# Designing a minibinder against a fungal CFEM domain protein

The surface this binder covers is an almost entirely helical patch on a CFEM domain-containing protein from the Dothideomycetes fungi. It is chemically mixed, with small polar side chains, hydrophobic ones and several acids.

The target sequence: MKSFAILAVVGVALAQDAGSLPQCGQTCVNNMIAIAQSSFGCSSGDVACYCSNQDFGYGVRDCAREACGSDAVAAQVISYGATYCAGE

The starting design, a 65-residue helical minibinder: QSPALIFLKGLYRLLEKKGMYKEAKEVKQLIEYLENNPGQLEVKNMSSEAQMHYFKFKIIYRRLQ

The two are predicted to dock like this:
Amino acid sequence: MKSFAILAVVGVALAQDAGSLPQCGQTCVNNMIAIAQSSFGCSSGDVACYCSNQDFGYGVRDCAREACGSDAVAAQVISYGATYCAGE
Amino acid sequence: QSPALIFLKGLYRLLEKKGMYKEAKEVKQLIEYLENNPGQLEVKNMSSEAQMHYFKFKIIYRRLQ
């Protein structure tokens, strides 16, 4: 009984990436990447380019809020977007 | 016709008058989606393609303000 919380934490200790987001969040991020490529002129995989345009971050935030239907999920997706651009 | 469609069609004409034809084409794609899906205004229920047109419209409108 005493190790219940520790075992639960160990059992969910997986690295997070876009694949760990709810589907609505994955869609938001992927769509903004596609928009960055088609509308901002960014090359595929050029994360610095995606993040240099503030419409990318605004788009992820707005999509998360409008498409995910939950403030908690939206916050998760927005936090992912902030981490995605953190080294840029 | 819905107020959203009236607004978007006005925006389409404005963009064409300004010579912003790429942006006008993006707004036209959203207009066509809404005409083919009357009453479908909830973003969470849109297909991924429809959401892309919607968010391109939001970027265009934000830049005009």

Structures and outcomes here are all computed: a prediction of the interface, rather than an experiment, settles each result. Every mutant is made from the parent sequence, meaning the best design so far, and is compared with it. The starting design has no reliable predicted placement on the target, so its residues have no trustworthy contacts.

1. What does K22Q do in the binder's second helix? It trades a positive lysine, with no known partner on the target, for an uncharged amide. The mutation is predicted to be neutral. The binder's placement stays uncertain, and the parent sequence is unchanged.

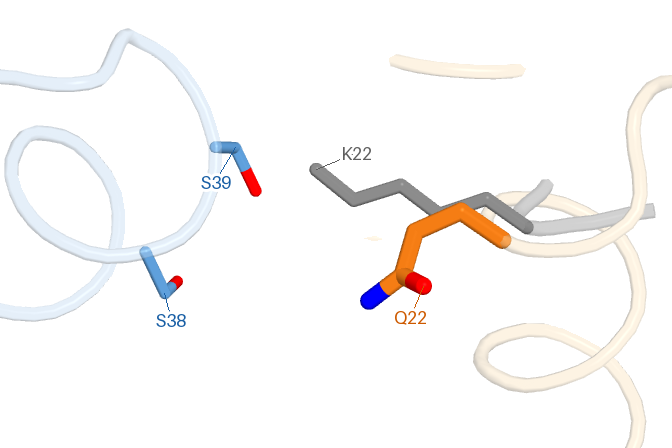
K22Q with target S38 and S39, showing the old side chain in gray, the new one in orange and target residues in blue. Only one of the repeated predictions is pictured each time, with dashes for its possible hydrogen bonds; the text follows the consensus of the predictions, so the two can differ.

2. How does the third helix respond to Y54Q? An aromatic tyrosine, whose contacts are unknown, becomes a smaller and more flexible glutamine. The mutant ranks lower. The ring may contribute something, but neither design is placed well enough to show what.

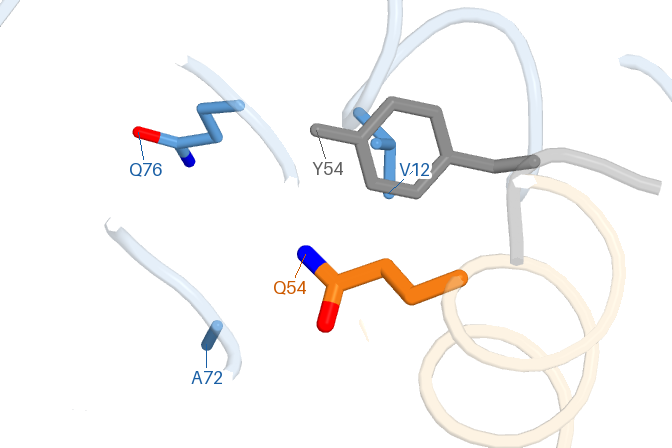
Y54Q with target V12, A72 and Q76, the old binder superimposed on the new pose.

3. What about the same substitution next door, F55Q? This replaces a wholly hydrophobic side chain, again without assigned contacts, with a polar one. Predicted binding is weaker. Lost hydrophobic surface is a plausible cause, although there is no dependable complex to check it against.

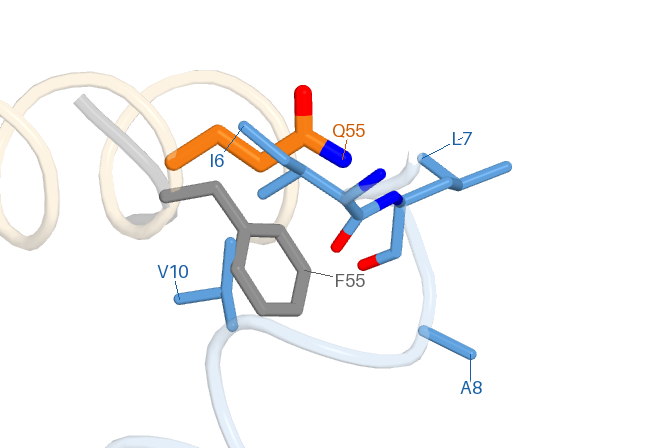
F55Q with target I6, L7, A8 and V10, the old binder superimposed on the new pose.

4. What happens when S48Q, F55L, I59R and R63K arrive together? All lie in the third helix, where they lengthen a serine, remove a ring, put a charge in place of an isoleucine and exchange one basic residue for another. The combination ranks worse. Its position on the target is unresolved, and no single mutation can be blamed.

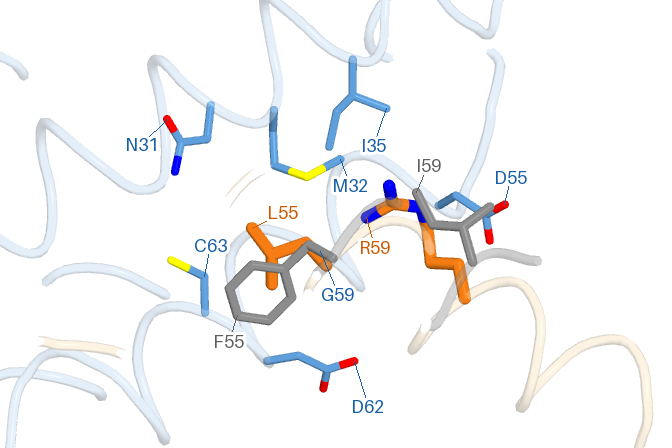
F55L and I59R with target residues including I35, D55, D62 and C63.

5. Does M52D change the picture? A long, hydrophobic methionine in the third helix gives way to a short acid. This mutant ranks about level with the parent sequence and is not kept. Since neither docks convincingly, the tie says little about what the position prefers in a formed interface.

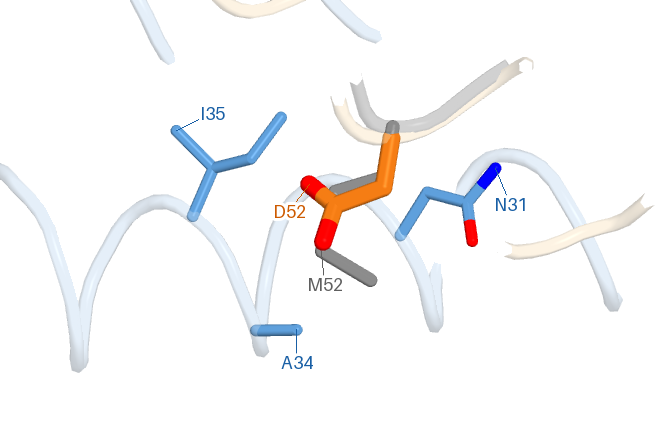
M52D with target N31, A34 and I35.

6. How do M52V, Y54H, F55Y and R62I fare as a set? They alter both neighbouring rings in the third helix and put branched hydrophobic residues in place of a methionine and an arginine. The set is predicted to be deleterious. No reliable contacts emerge to separate the effects.

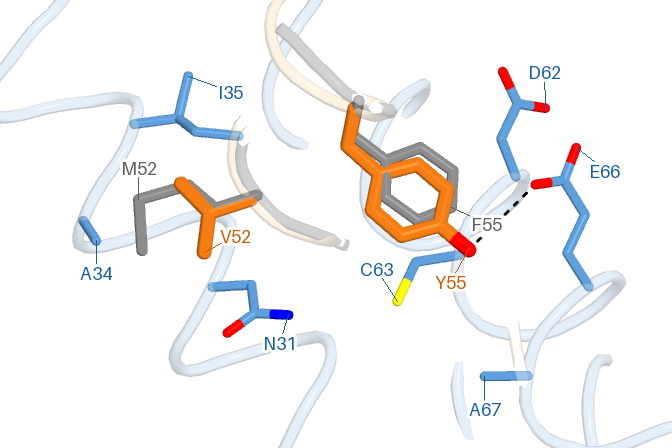
F55Y and M52V with target residues including N31, I35, D62, C63 and E66.

7. What comes of combining L30F, Q51K, H53E and K58R? The first enlarges a hydrophobic residue in the second helix, while the others rearrange the charged groups along the third. Together they are predicted to weaken binding. The binder still has no settled position, so the cause remains open.

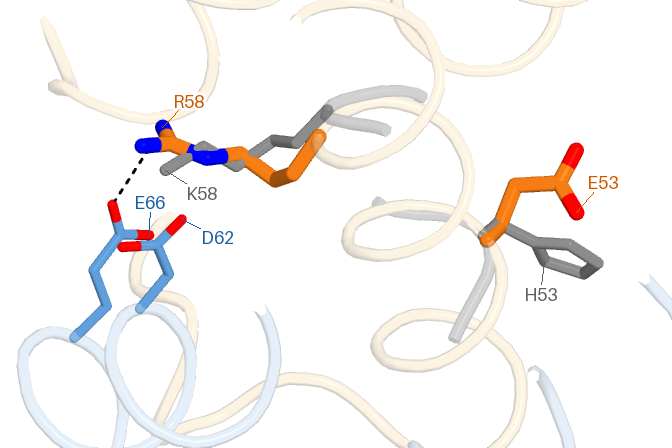
K58R and H53E with target D62 and E66.

8. Does a full charge reversal, K22E, make a difference? The second-helix lysine now becomes an acid. The ranking is essentially unchanged, as is the uncertainty about placement. Lysine, glutamine and glutamate all fare alike, suggesting that charge here matters little in the starting design.

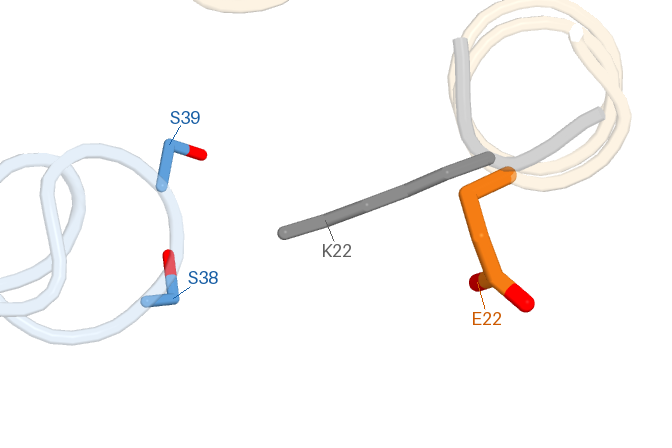
K22E with target S38 and S39.

9. What is the effect of Q51Y? A third-helix glutamine with no established partner becomes a bulky aromatic residue. The mutant ranks worse than the parent sequence. Tyrosine is common at protein interfaces, but no trustworthy contacts explain why it is disfavored here.

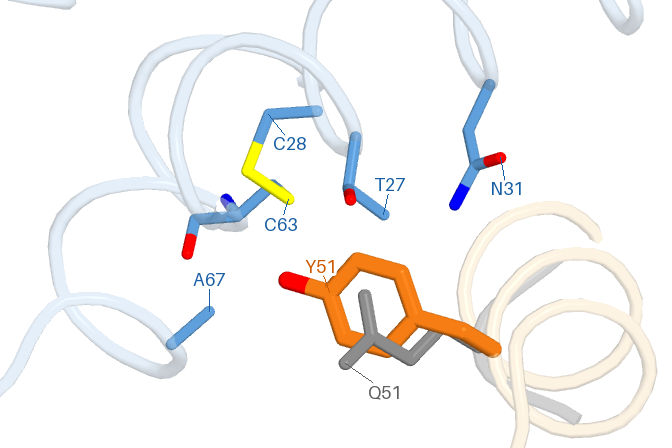
Q51Y with target T27, C28, N31, C63 and A67.

10. Where do V43Y, K56T, K58Y and R62Y lead? They put a ring on a loop valine and remove three positive charges from the third helix. Predicted binding is weaker, and the placement remains doubtful. Losing positive charge could hurt against a partly acidic surface, but that is a guess. The starting design is still the parent sequence.

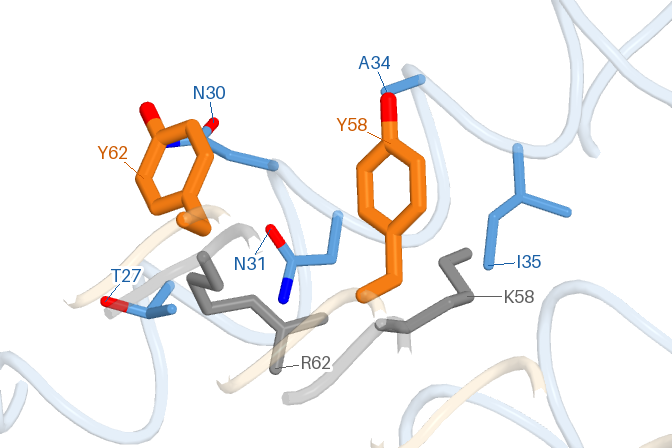
R62Y and K58Y with target T27, N30, N31, A34 and I35, the old binder superimposed on the new pose.

11. What does K56E do on its own? It reverses the charge of a third-helix lysine that has no assigned contacts. The mutant ranks far higher and becomes the parent sequence. The binder now takes a definite position, with its E56 resting against target I35 and hydrogen bonding to target S39. These contacts may help this sequence settle on the site, but they seem too modest to explain so large a gain, and they do not show that an acid is required.

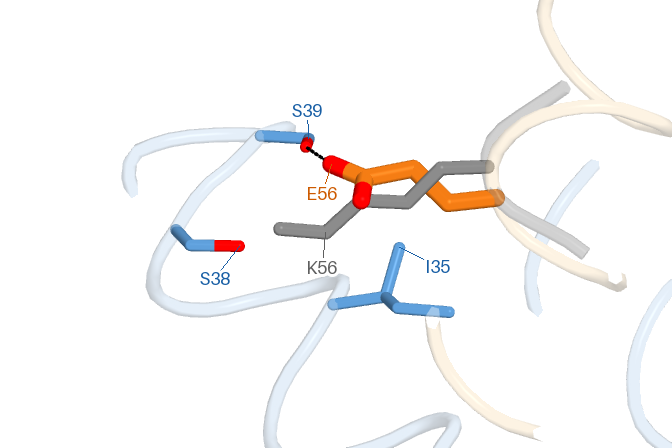
K56E with target I35, S38 and S39.

12. How does the new parent sequence take S48H, Y54N, F55K and R63H? Binder S48 hydrogen bonds to target N31, including through the backbone, and binder Y54 does so to target E66. The binder's F55 lies against target D62, C63 and E66, while its R63 forms a salt bridge with target D55. The mutant ranks far lower. It loses its defined placement, probably because contacts along much of the helix are disturbed at once.

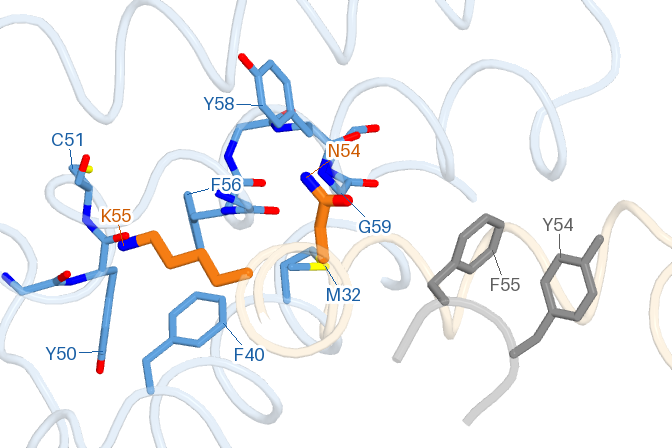
F55K and Y54N, superimposed on the earlier design's pose, with target residues including M32, F40, D55 and Y58.

13. What follows from K44M, F55R, K58R and R62L? Binder K44, in a loop, touches target A67, binder F55 covers target D62, C63 and E66, and binder K58 pairs with that same E66. Binder R62 forms salt bridges with target D55 and D62 and leans on target Y58, though it also lies near the target's positive R61. Predicted binding is far weaker. The complex is again uncertain. Losing the ring and the salt bridges of R62 is a likely cause, but this mutant isolates neither.

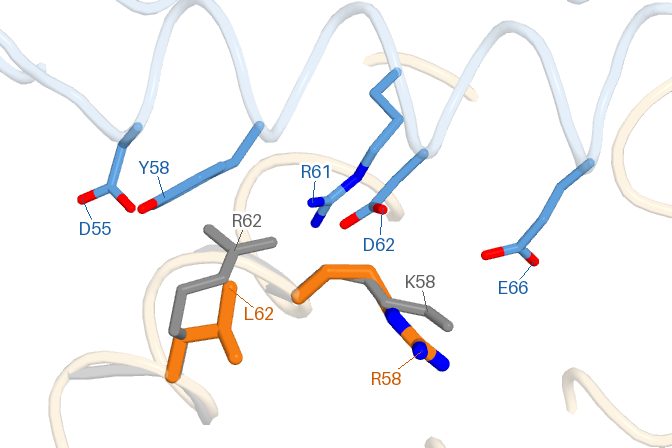
R62L and K58R, superimposed on the earlier design's pose, with target D55, Y58, R61, D62 and E66.

14. What does M52Y do to the interface? The binder's methionine lies against target N31 and I35, and tyrosine is broader and more rigid. The mutation is predicted to be beneficial and is carried forward. Y52 keeps those contacts, extends to target A34 and hydrogen bonds to target S38. Either the ring's wider coverage of the target helix or the new hydrogen bond could account for the gain.

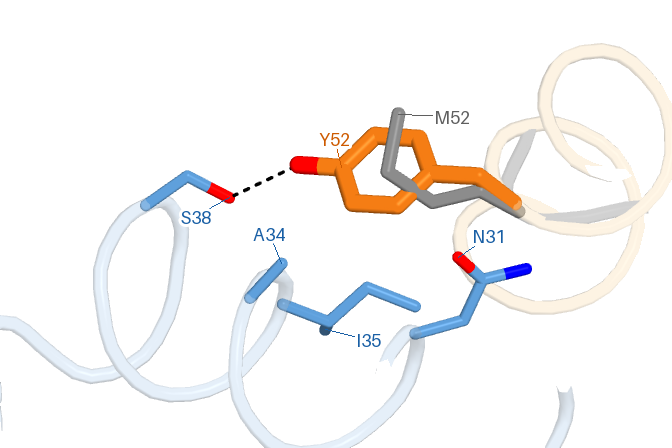
M52Y with target N31, A34, I35 and S38.

15. How does Y54Q behave in this background? In the current parent sequence, binder Y54 only grazes target E66. The mutant ranks far worse, and the binder no longer has a reliable placement. So slight a contact does not explain the drop. The tyrosine may instead support the binder's own structure, which would also fit the result for mutant 2.

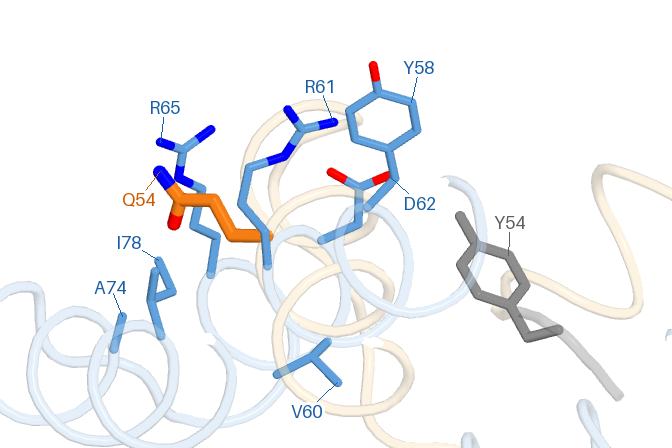
Y54Q, superimposed on the earlier design's pose, with target residues including Y58, R61, D62 and R65.

16. What happens with F55N alone? The binder's phenylalanine spans target D62, C63 and E66, and asparagine offers a small polar group in its place. The mutation is predicted to weaken binding greatly. N55 retains only the contact with C63, and the binder shifts. The ring probably supplies a broad nonpolar face that fits over the cysteine and the carbon portions of the nearby acids, which a short amide cannot match.

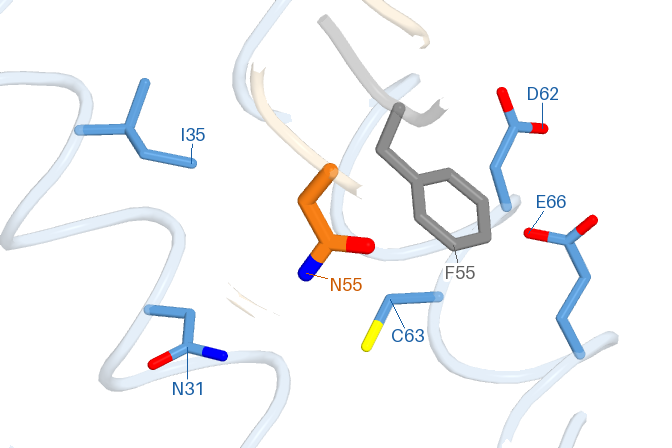
F55N with target N31, I35, D62, C63 and E66.

17. And what of F55E? Glutamate is longer than asparagine, and brings a negative charge to the spot where the ring meets target D62, C63 and E66. This mutant ranks far below the parent sequence. Binder E55 touches C63 but sits close to the like charge of E66. The binder moves, and its R62 leaves both target Y58 and the vicinity of target R61. Repulsion may add to the damage, but uncharged asparagine also fares badly, so loss of the ring is the likelier shared cause.

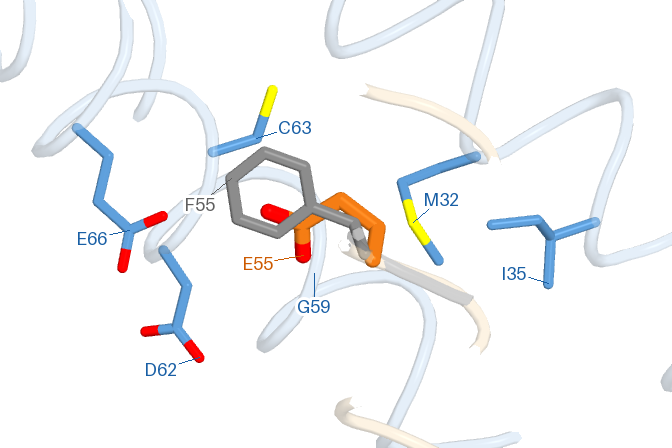
F55E with target M32, I35, G59, D62, C63 and E66.

18. What does removing a hydroxyl with Y52F reveal? Binder Y52 covers target N31, A34 and I35 and hydrogen bonds to target S38. The mutation is predicted to be neutral, so the parent sequence keeps tyrosine. F52 holds the same packing contacts without the hydrogen bond. This suggests that the gain over methionine comes mainly from the aromatic ring.

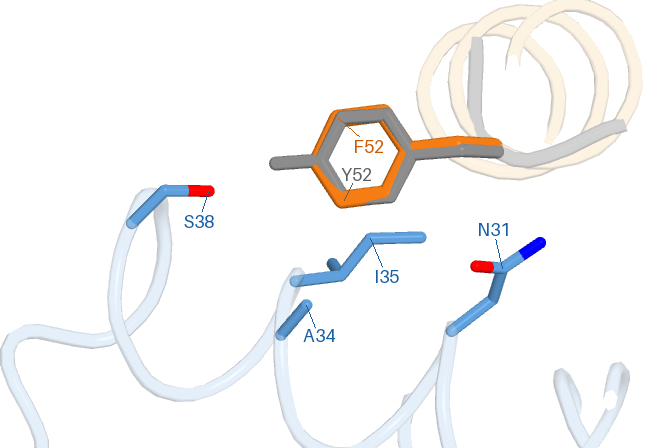
Y52F with target N31, A34, I35 and S38.

19. How do Y21K, L41S, S48A and E56K act together? Binder Y21, in the second helix, and L41, in a loop, have no consistent contact with the target. Binder S48 makes a backbone hydrogen bond to target N31, and binder E56 now only brushes target I35 and S39. Predicted binding is stronger, and all four mutations are kept. K21 and S41 still lack steady contacts, A48 preserves the backbone bond, and the restored K56 rests on I35, presumably through its carbon chain. The contacts do not clearly explain the gain, and no one mutation can take the credit. Evidently, the glutamate that helps so much in mutant 11 is not essential in this background.

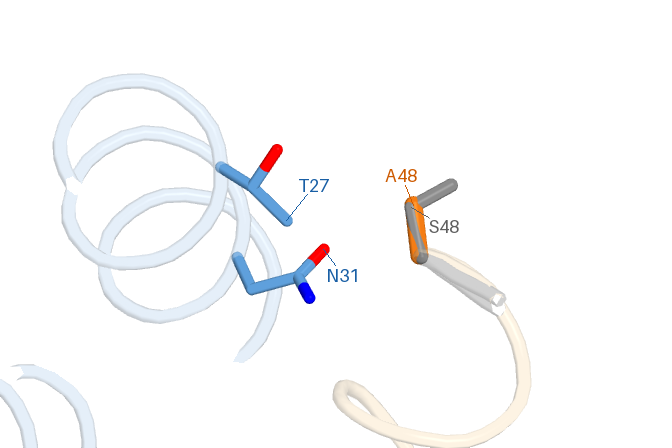
S48A with target T27 and N31.

The best design overall is mutant 19: QSPALIFLKGLYRLLEKKGMKKEAKEVKQLIEYLENNPGQSEVKNMSAEAQYHYFKFKIIYRRLQ

It ranks far higher than the starting design, and its interface is predicted with confidence. It differs from the start by Y21K, L41S, S48A and M52Y, since position 56 has returned to lysine.

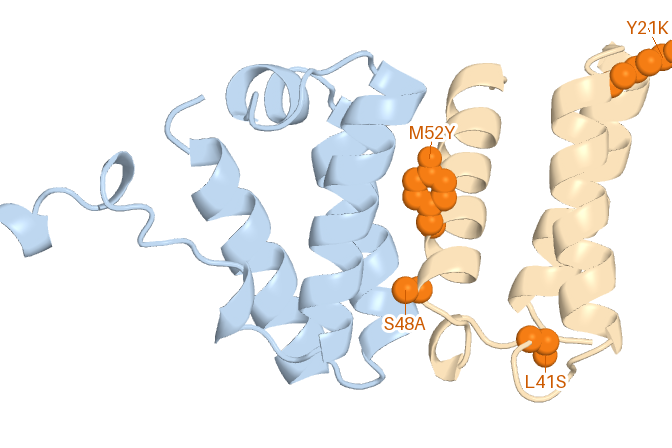
The final complex, with the target in pale blue, the binder in pale orange and side chains that differ from the start as orange spheres.

What does this target want from a binder? The predictions favor a helix that combines aromatic packing with positive charge. At binder position 52, either tyrosine or phenylalanine suits the surface formed by target N31, A34 and I35. At position 55, they favor phenylalanine over target D62, C63 and E66. They also favor keeping binder Y54, although its contacts with the target do not show why.

The modelled interface meets the target's acids with basic side chains: binder K58 pairs with E66, binder R62 with D55 and D62, and binder R63 with D55. Hydrophobic I59 on the binder lies against target F40 and D55. In the binder's loop, V43 touches target E66 and A67, and K44 also reaches A67, while the small A48 makes its backbone bond to target N31. These positions change only in combined mutants, so their individual preferences are less certain. Binder position 56 reaches target I35 with either lysine or glutamate, and its charge is best judged in the context of the whole sequence.

Above all, the predictions argue against putting an amide or a charge at binder position 55, replacing Y54 with glutamine, or changing the rings and salt-bridging residues together.